Client: The site on TraK, a Pseudomonas conjugal transfer protein, mixes hydrophobic side chains with acidic and basic ones. How can an antibody cover the greasy parts without stranding charges away from water?

The target is: MKTLSLRIAERVIKNEDPRSALAHRAVVVIHKKEIQEAIQRGYSLLSIWTTLREEGMVNFGYQAFSRHTRAIVKPLLDDTELNNKRCSSEHK

The starting Fv is: VH: QVQLVQSGAEVKKPGASVKVSCKASGYTFTIYDMHWVRQAPGQGLEWMGRILTDDGSTKYAPRLQDRVTMTRDTSTSTVYMELSSLRSEDTAVYYCARRDYRGVDYWGQGTTVTVSS VL: DVVMTQSPLSLPVTLGQPASISCKSSQSLLSLNGYTYLNWFQQRPGQSPRRLIYWASNRDSGVPDRFSGSGSGTDFTLKISRVEAEDVGVYYCMQSLGQRSTFGQGTRLEIK

Consultant: Any charge it buries generally needs a polar partner. The structures and binding effects here all come from computation, with nothing measured. Numbering is sequential along each chain, not by an antibody scheme. Binder residues carry VH or VL, and all others are TraK's. Each design is compared with the incumbent, the best so far.

Client: What does VL Tyr37 to Thr do?

Consultant: It gives a predicted loss. The tyrosine, in CDR-L1, rests against TraK's Met57, and with threonine the complex has no reliable arrangement. The short side chain probably cannot reach the methionine.

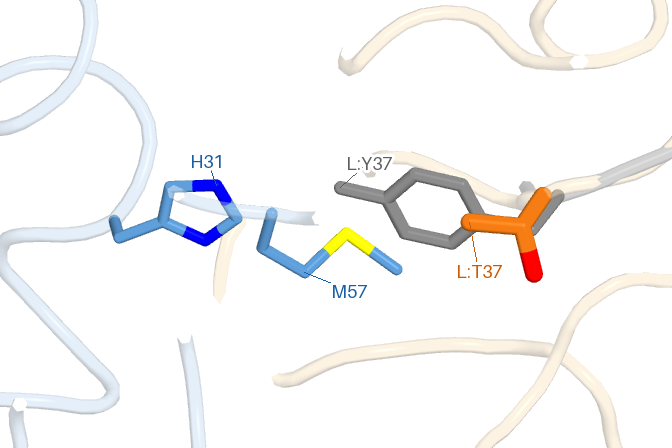
VL Tyr37 to Thr, with the old side chain gray, the new one orange, and TraK's His31 and Met57 blue. These views use one predicted model apiece and draw its polar contacts as dashes; some don't hold up in repeat predictions, and the text doesn't count them.

Client: And VL Tyr37 to Met?

Consultant: The modelled interaction gets much weaker, again without a dependable structure. Methionine is longer than threonine yet fares worse, so the contact with Met57 may need a flat, rigid ring more than reach alone.

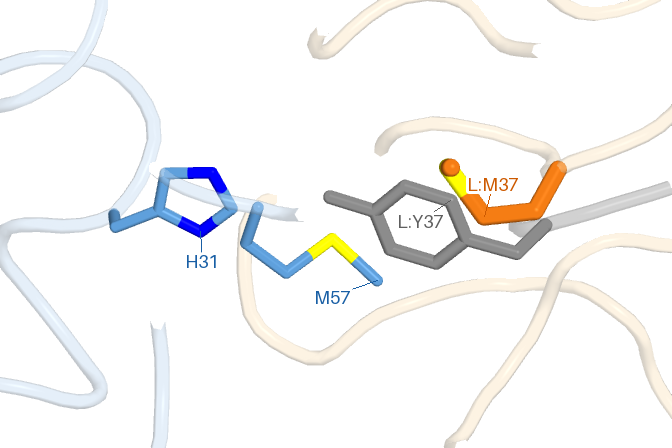
VL Tyr37 to Met, beside TraK's His31 and Met57.

Client: What about VH Asp100 to Lys?

Consultant: That brings a large predicted loss. This CDR-H3 aspartate only grazes Gly56 and Asn59, and the variant cannot be placed with confidence, so contacts do not explain it. Reversing the charge might disturb the loop itself.

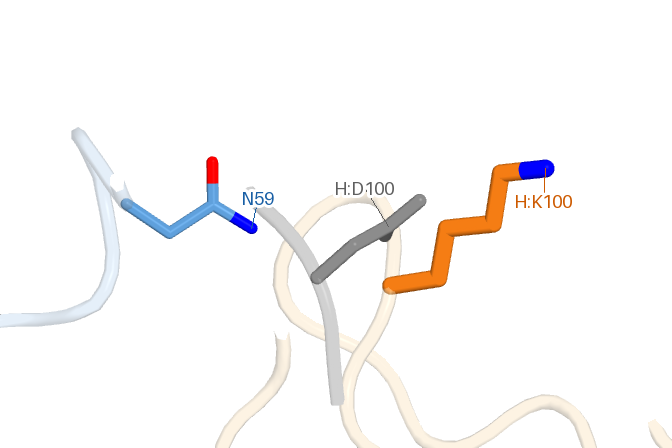
VH Asp100 to Lys, laid onto the earlier design's pose near TraK's Asn59.

Client: How does VH Leu52 to Arg fare?

Consultant: The modelled interaction weakens. The leucine, in CDR-H2, lies against Arg53, whereas the variant has no trustworthy placement. Repulsion between neighbouring positive charges is a plausible cause.

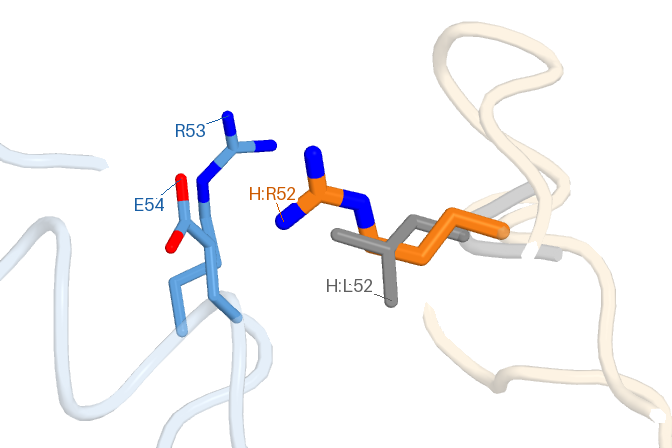
VH Leu52 to Arg, with TraK's Arg53 and Glu54.

Client: Suppose we change VL Asn33 to His?

Consultant: The predicted loss is large. The asparagine sits against Ile30 and Glu34 and hydrogen-bonds to His31. With histidine the binding geometry is uncertain, but a ring may be too bulky so close to this TraK helix.

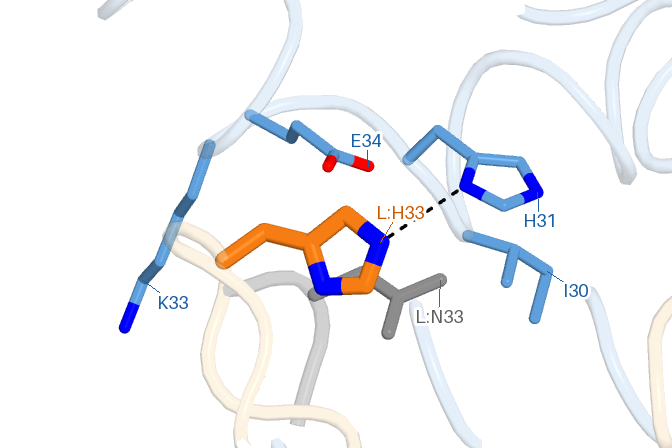
VL Asn33 to His, among TraK's Ile30, His31, Lys33 and Glu34.

Client: What happens with VH Leu52 to Phe?

Consultant: The modelled interaction becomes far weaker. Leucine's contact with Arg53 gives way to an unresolved complex. Phenylalanine adds no charge, which suggests that size or shape also matters here.

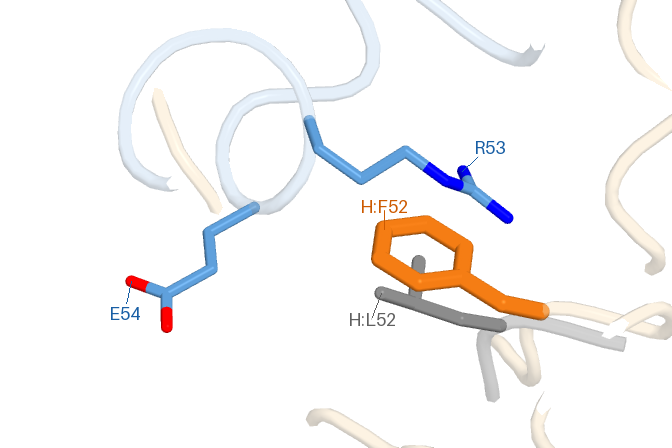
VH Leu52 to Phe, next to TraK's Arg53 and Glu54.

Client: And VL Leu32 to Tyr?

Consultant: It comes out as a predicted loss. Leucine touches Glu34, while tyrosine spreads across Lys33, Glu34 and Glu37. Elsewhere, VL Trp55 picks up Ile13 and VL Tyr35 leaves Lys2. These shifts offer no clear explanation, but they show that broader contact need not help.

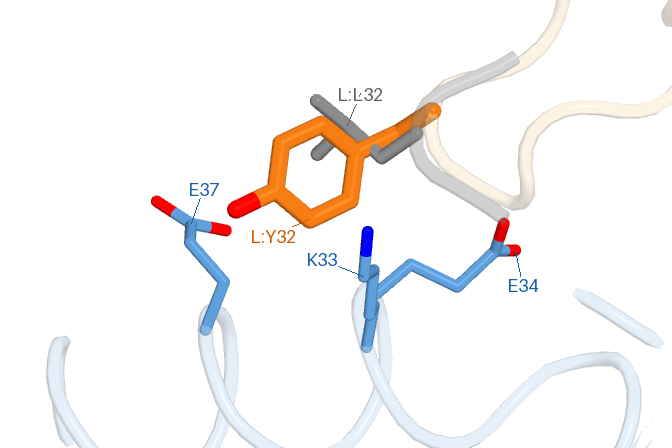
VL Leu32 to Tyr, alongside TraK's Lys33, Glu34 and Glu37.

Client: What comes of VH Tyr101 to Phe?

Consultant: A predicted gain, so this design replaces the start as the incumbent. The CDR-H3 ring keeps Ile13, Val27 and Met57 and adds Ile30, although VL Asn33 loses its hydrogen bond to His31. The ring's partners are all hydrophobic, so removing the hydroxyl probably spares the cost of burying a polar group.

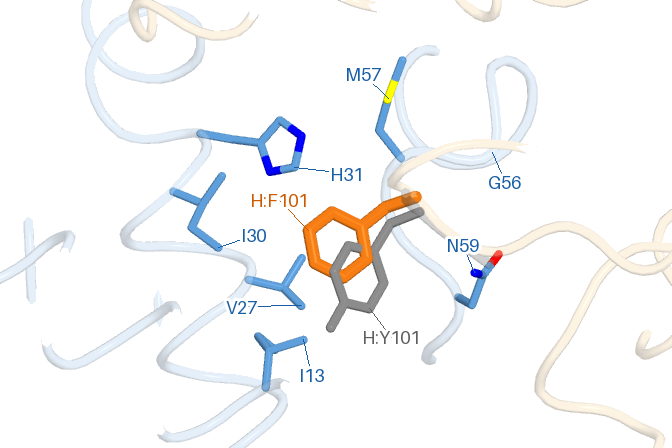
VH Tyr101 to Phe, with TraK residues including Ile13, Val27, Ile30 and Met57.

Client: How about VH Asp33 to Asn?

Consultant: The modelled interaction gets weaker. This CDR-H1 aspartate forms a salt bridge with Arg53, and the neutral amide hydrogen-bonds to Asn59 instead. VH Asp55 takes up a salt bridge with Arg53, apparently without making up the difference.

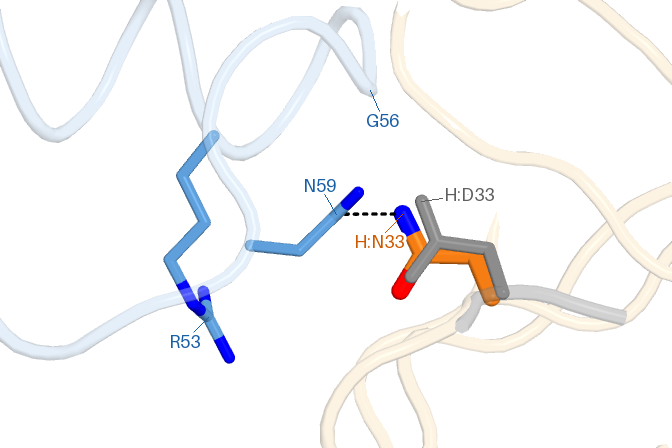
VH Asp33 to Asn, near TraK's Arg53, Gly56 and Asn59.

Client: And VH Asp33 to Leu?

Consultant: Also a predicted loss. Leucine trades the salt bridge for contact with Gly56. Around it, VH Leu52 shifts from Arg53 to Glu54 and VH Ile31 reaches Asn59, while VH Thr28 leaves Arg19 and VL Asn33 stops packing against Ile30. Both a polar and a nonpolar replacement fall short, pointing to the negative charge as the useful feature.

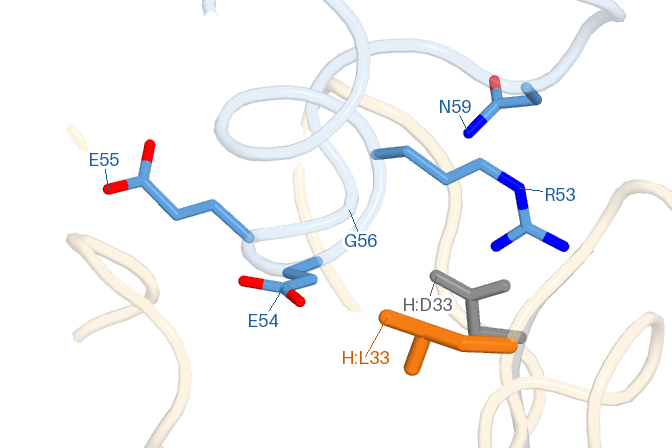
VH Asp33 to Leu, with TraK residues including Arg53, Glu54, Gly56 and Asn59.

Client: What does VL Gly98 to Pro do?

Consultant: The modelled interaction is essentially unchanged, and the incumbent stays. Glycine, in CDR-L3, only brushes Glu55 and Met57. Proline settles against both and VH Phe101 gains His31, but VL Gln99 loses Glu54 and Glu55, so the changes may cancel.

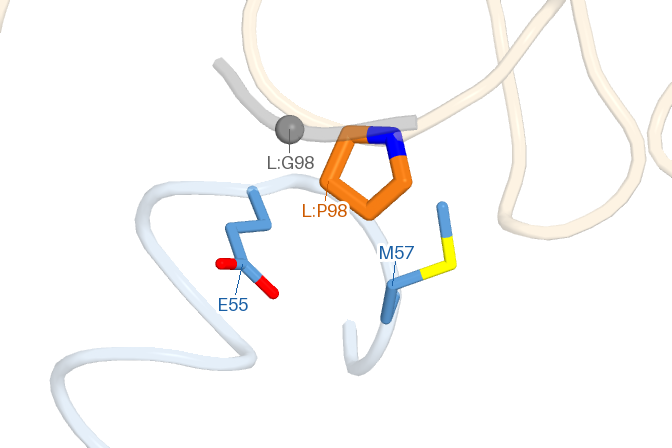
VL Gly98 to Pro, beside TraK's Glu55 and Met57.

Client: What about VH Phe101 to Val?

Consultant: There is a large predicted loss. The ring spans Ile13, Val27, Ile30 and Met57, and no credible complex emerges with valine. It is hydrophobic too, but probably too small to cover that patch.

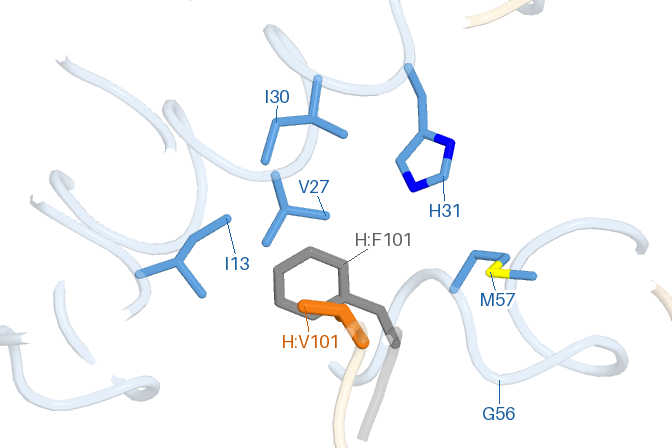
VH Phe101 to Val, with TraK's Ile13, Val27, Ile30 and Met57 among the residues drawn.

Client: And VH Phe101 to Leu?

Consultant: The modelled interaction is again much weaker, and the variant's contacts cannot be assigned reliably. Tyrosine and phenylalanine both occupy the patch, so it seems to call for a broad aromatic surface.

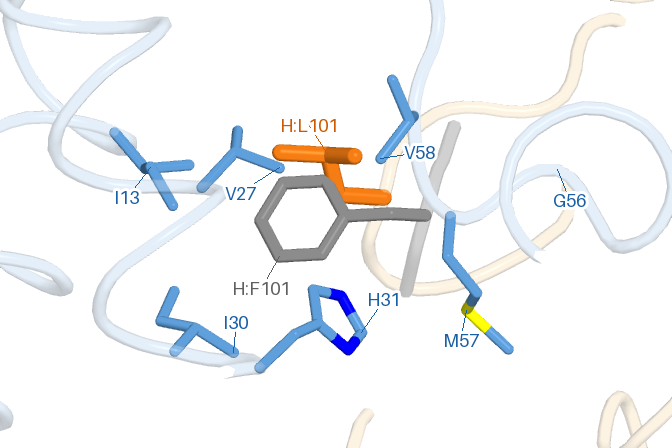
VH Phe101 to Leu, amid TraK residues including Ile13, Val27, Ile30 and Met57.

Client: How does VH Asp55 to Pro turn out?

Consultant: The modelled interaction gets stronger, making this the incumbent. Neither residue keeps a lasting contact with TraK, so the effect looks indirect, perhaps through proline restraining CDR-H2. VH Asp33 gains a hydrogen bond to Asn59, VH Leu52 adds Glu54, and VH Asp54 exchanges its salt bridge with Arg53 for a hydrogen bond from its own backbone. VL Asn33 loses contact with His31.

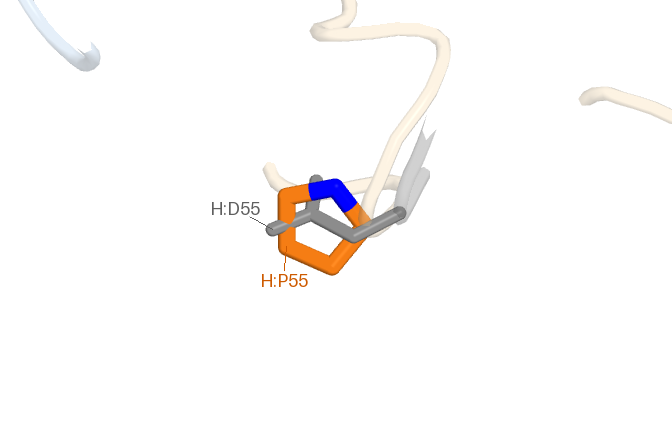
VH Asp55 to Pro, with no TraK residue close enough to be drawn.

Client: Suppose we change VH Leu52 to Glu?

Consultant: A large predicted loss follows. Leucine lies against Arg53 and Glu54, while glutamate hardly meets either. VH Asp33 loses its bonds to Arg53 and Asn59, and VH Ile31 leaves Arg19. New contacts, including hydrogen bonds from VH Ile31 to Asn59 and VL Asn33 to Glu34, do not seem to compensate. With arginine and phenylalanine also disfavored, a moderately sized nonpolar side chain appears to fit best.

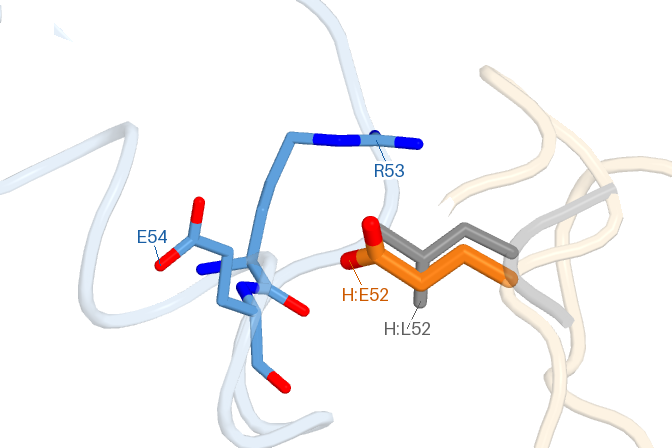
VH Leu52 to Glu, near TraK's Arg53 and Glu54.

Client: What happens with VL Asn33 to Ser?

Consultant: It yields a predicted gain and becomes the incumbent. Serine gives up packing against Ile30, keeps the hydrogen bonds to Glu34 and the Ile30 backbone, and adds one to the Lys33 backbone. VL Ser31 and the backbone of VL Leu32 now bond to Glu34 too. A smaller side chain may let CDR-L1 approach the helix more closely, which would also fit the histidine result.

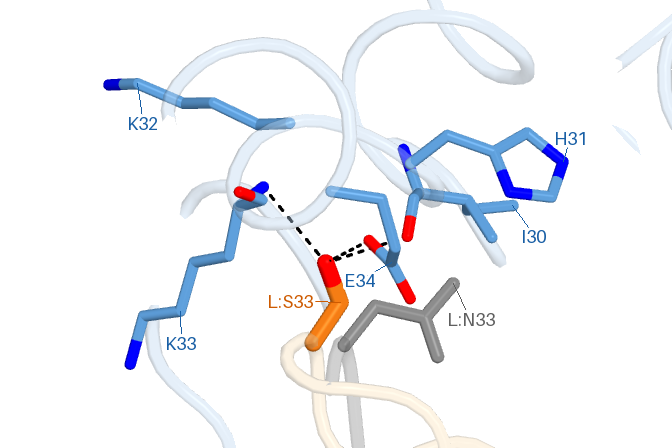
VL Asn33 to Ser, along TraK's Ile30 through Glu34.

Client: And VL Tyr35 to Leu?

Consultant: The modelled interaction weakens sharply. Tyrosine lies across Lys2, Leu6, Glu10 and Ile30 and hydrogen-bonds to Glu10, whereas leucine retains only Ile30. The bonds from VL Ser31 and VL Leu32 to Glu34 disappear, as does that from VH Thr28 to Arg19. Ring and hydroxyl may both matter, but this substitution cannot separate them.

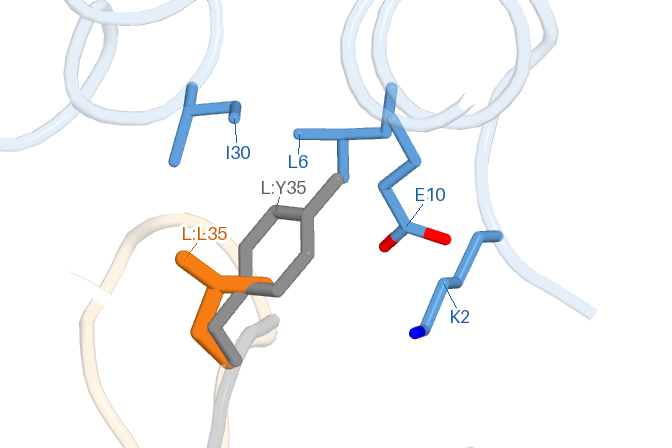
VL Tyr35 to Leu, with TraK's Lys2, Leu6, Glu10 and Ile30.

Client: What about VH Ile31 to His?

Consultant: That is a predicted loss. Isoleucine touches Pro18 and Arg19 in a TraK loop. Histidine keeps only Arg19, and VH Thr28 loses its hydrogen bond to that arginine. An aliphatic side chain probably suits proline's nonpolar ring better.

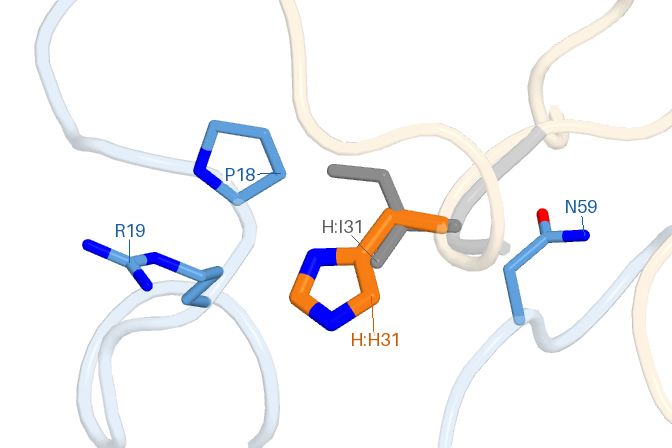
VH Ile31 to His, beside TraK's Pro18, Arg19 and Asn59.

Client: Which design is best overall?

Consultant: The one combining VH Tyr101 to Phe, VH Asp55 to Pro and VL Asn33 to Ser. It shows a large predicted gain over the start, with a confidently modelled interface.

Its sequence is: VH: QVQLVQSGAEVKKPGASVKVSCKASGYTFTIYDMHWVRQAPGQGLEWMGRILTDPGSTKYAPRLQDRVTMTRDTSTSTVYMELSSLRSEDTAVYYCARRDFRGVDYWGQGTTVTVSS VL: DVVMTQSPLSLPVTLGQPASISCKSSQSLLSLSGYTYLNWFQQRPGQSPRRLIYWASNRDSGVPDRFSGSGSGTDFTLKISRVEAEDVGVYYCMQSLGQRSTFGQGTRLEIK

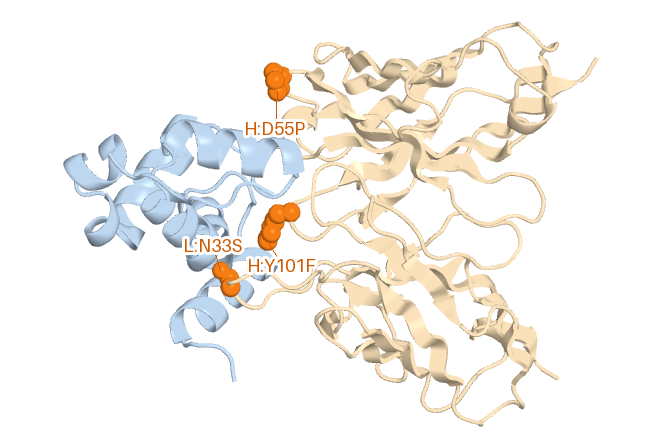
The whole final complex, with TraK pale blue, the binder pale orange and the side chains that differ from the start as orange spheres.

Client: So what does TraK want from a binder?

Consultant: The predictions favor aromatic rings over its hydrophobic surface: phenylalanine at VH 101 against Ile13, Val27, Ile30 and Met57, tyrosine at VL 37 against Met57, and tyrosine at VL 35, which also bonds to Glu10. Around these, they favor an acid at VH 33 for Arg53, leucine at VH 52, isoleucine at VH 31 for Pro18, and a small hydrogen-bonding residue at VL 33 beside the helix. Away from close contact, they prefer proline at VH 55 and aspartate over lysine at VH 100.

They argue against replacing those rings with nonaromatic side chains, neutralizing VH Asp33, putting charge or a ring at VH 52, and adding bulk at VL 32 or VL 33.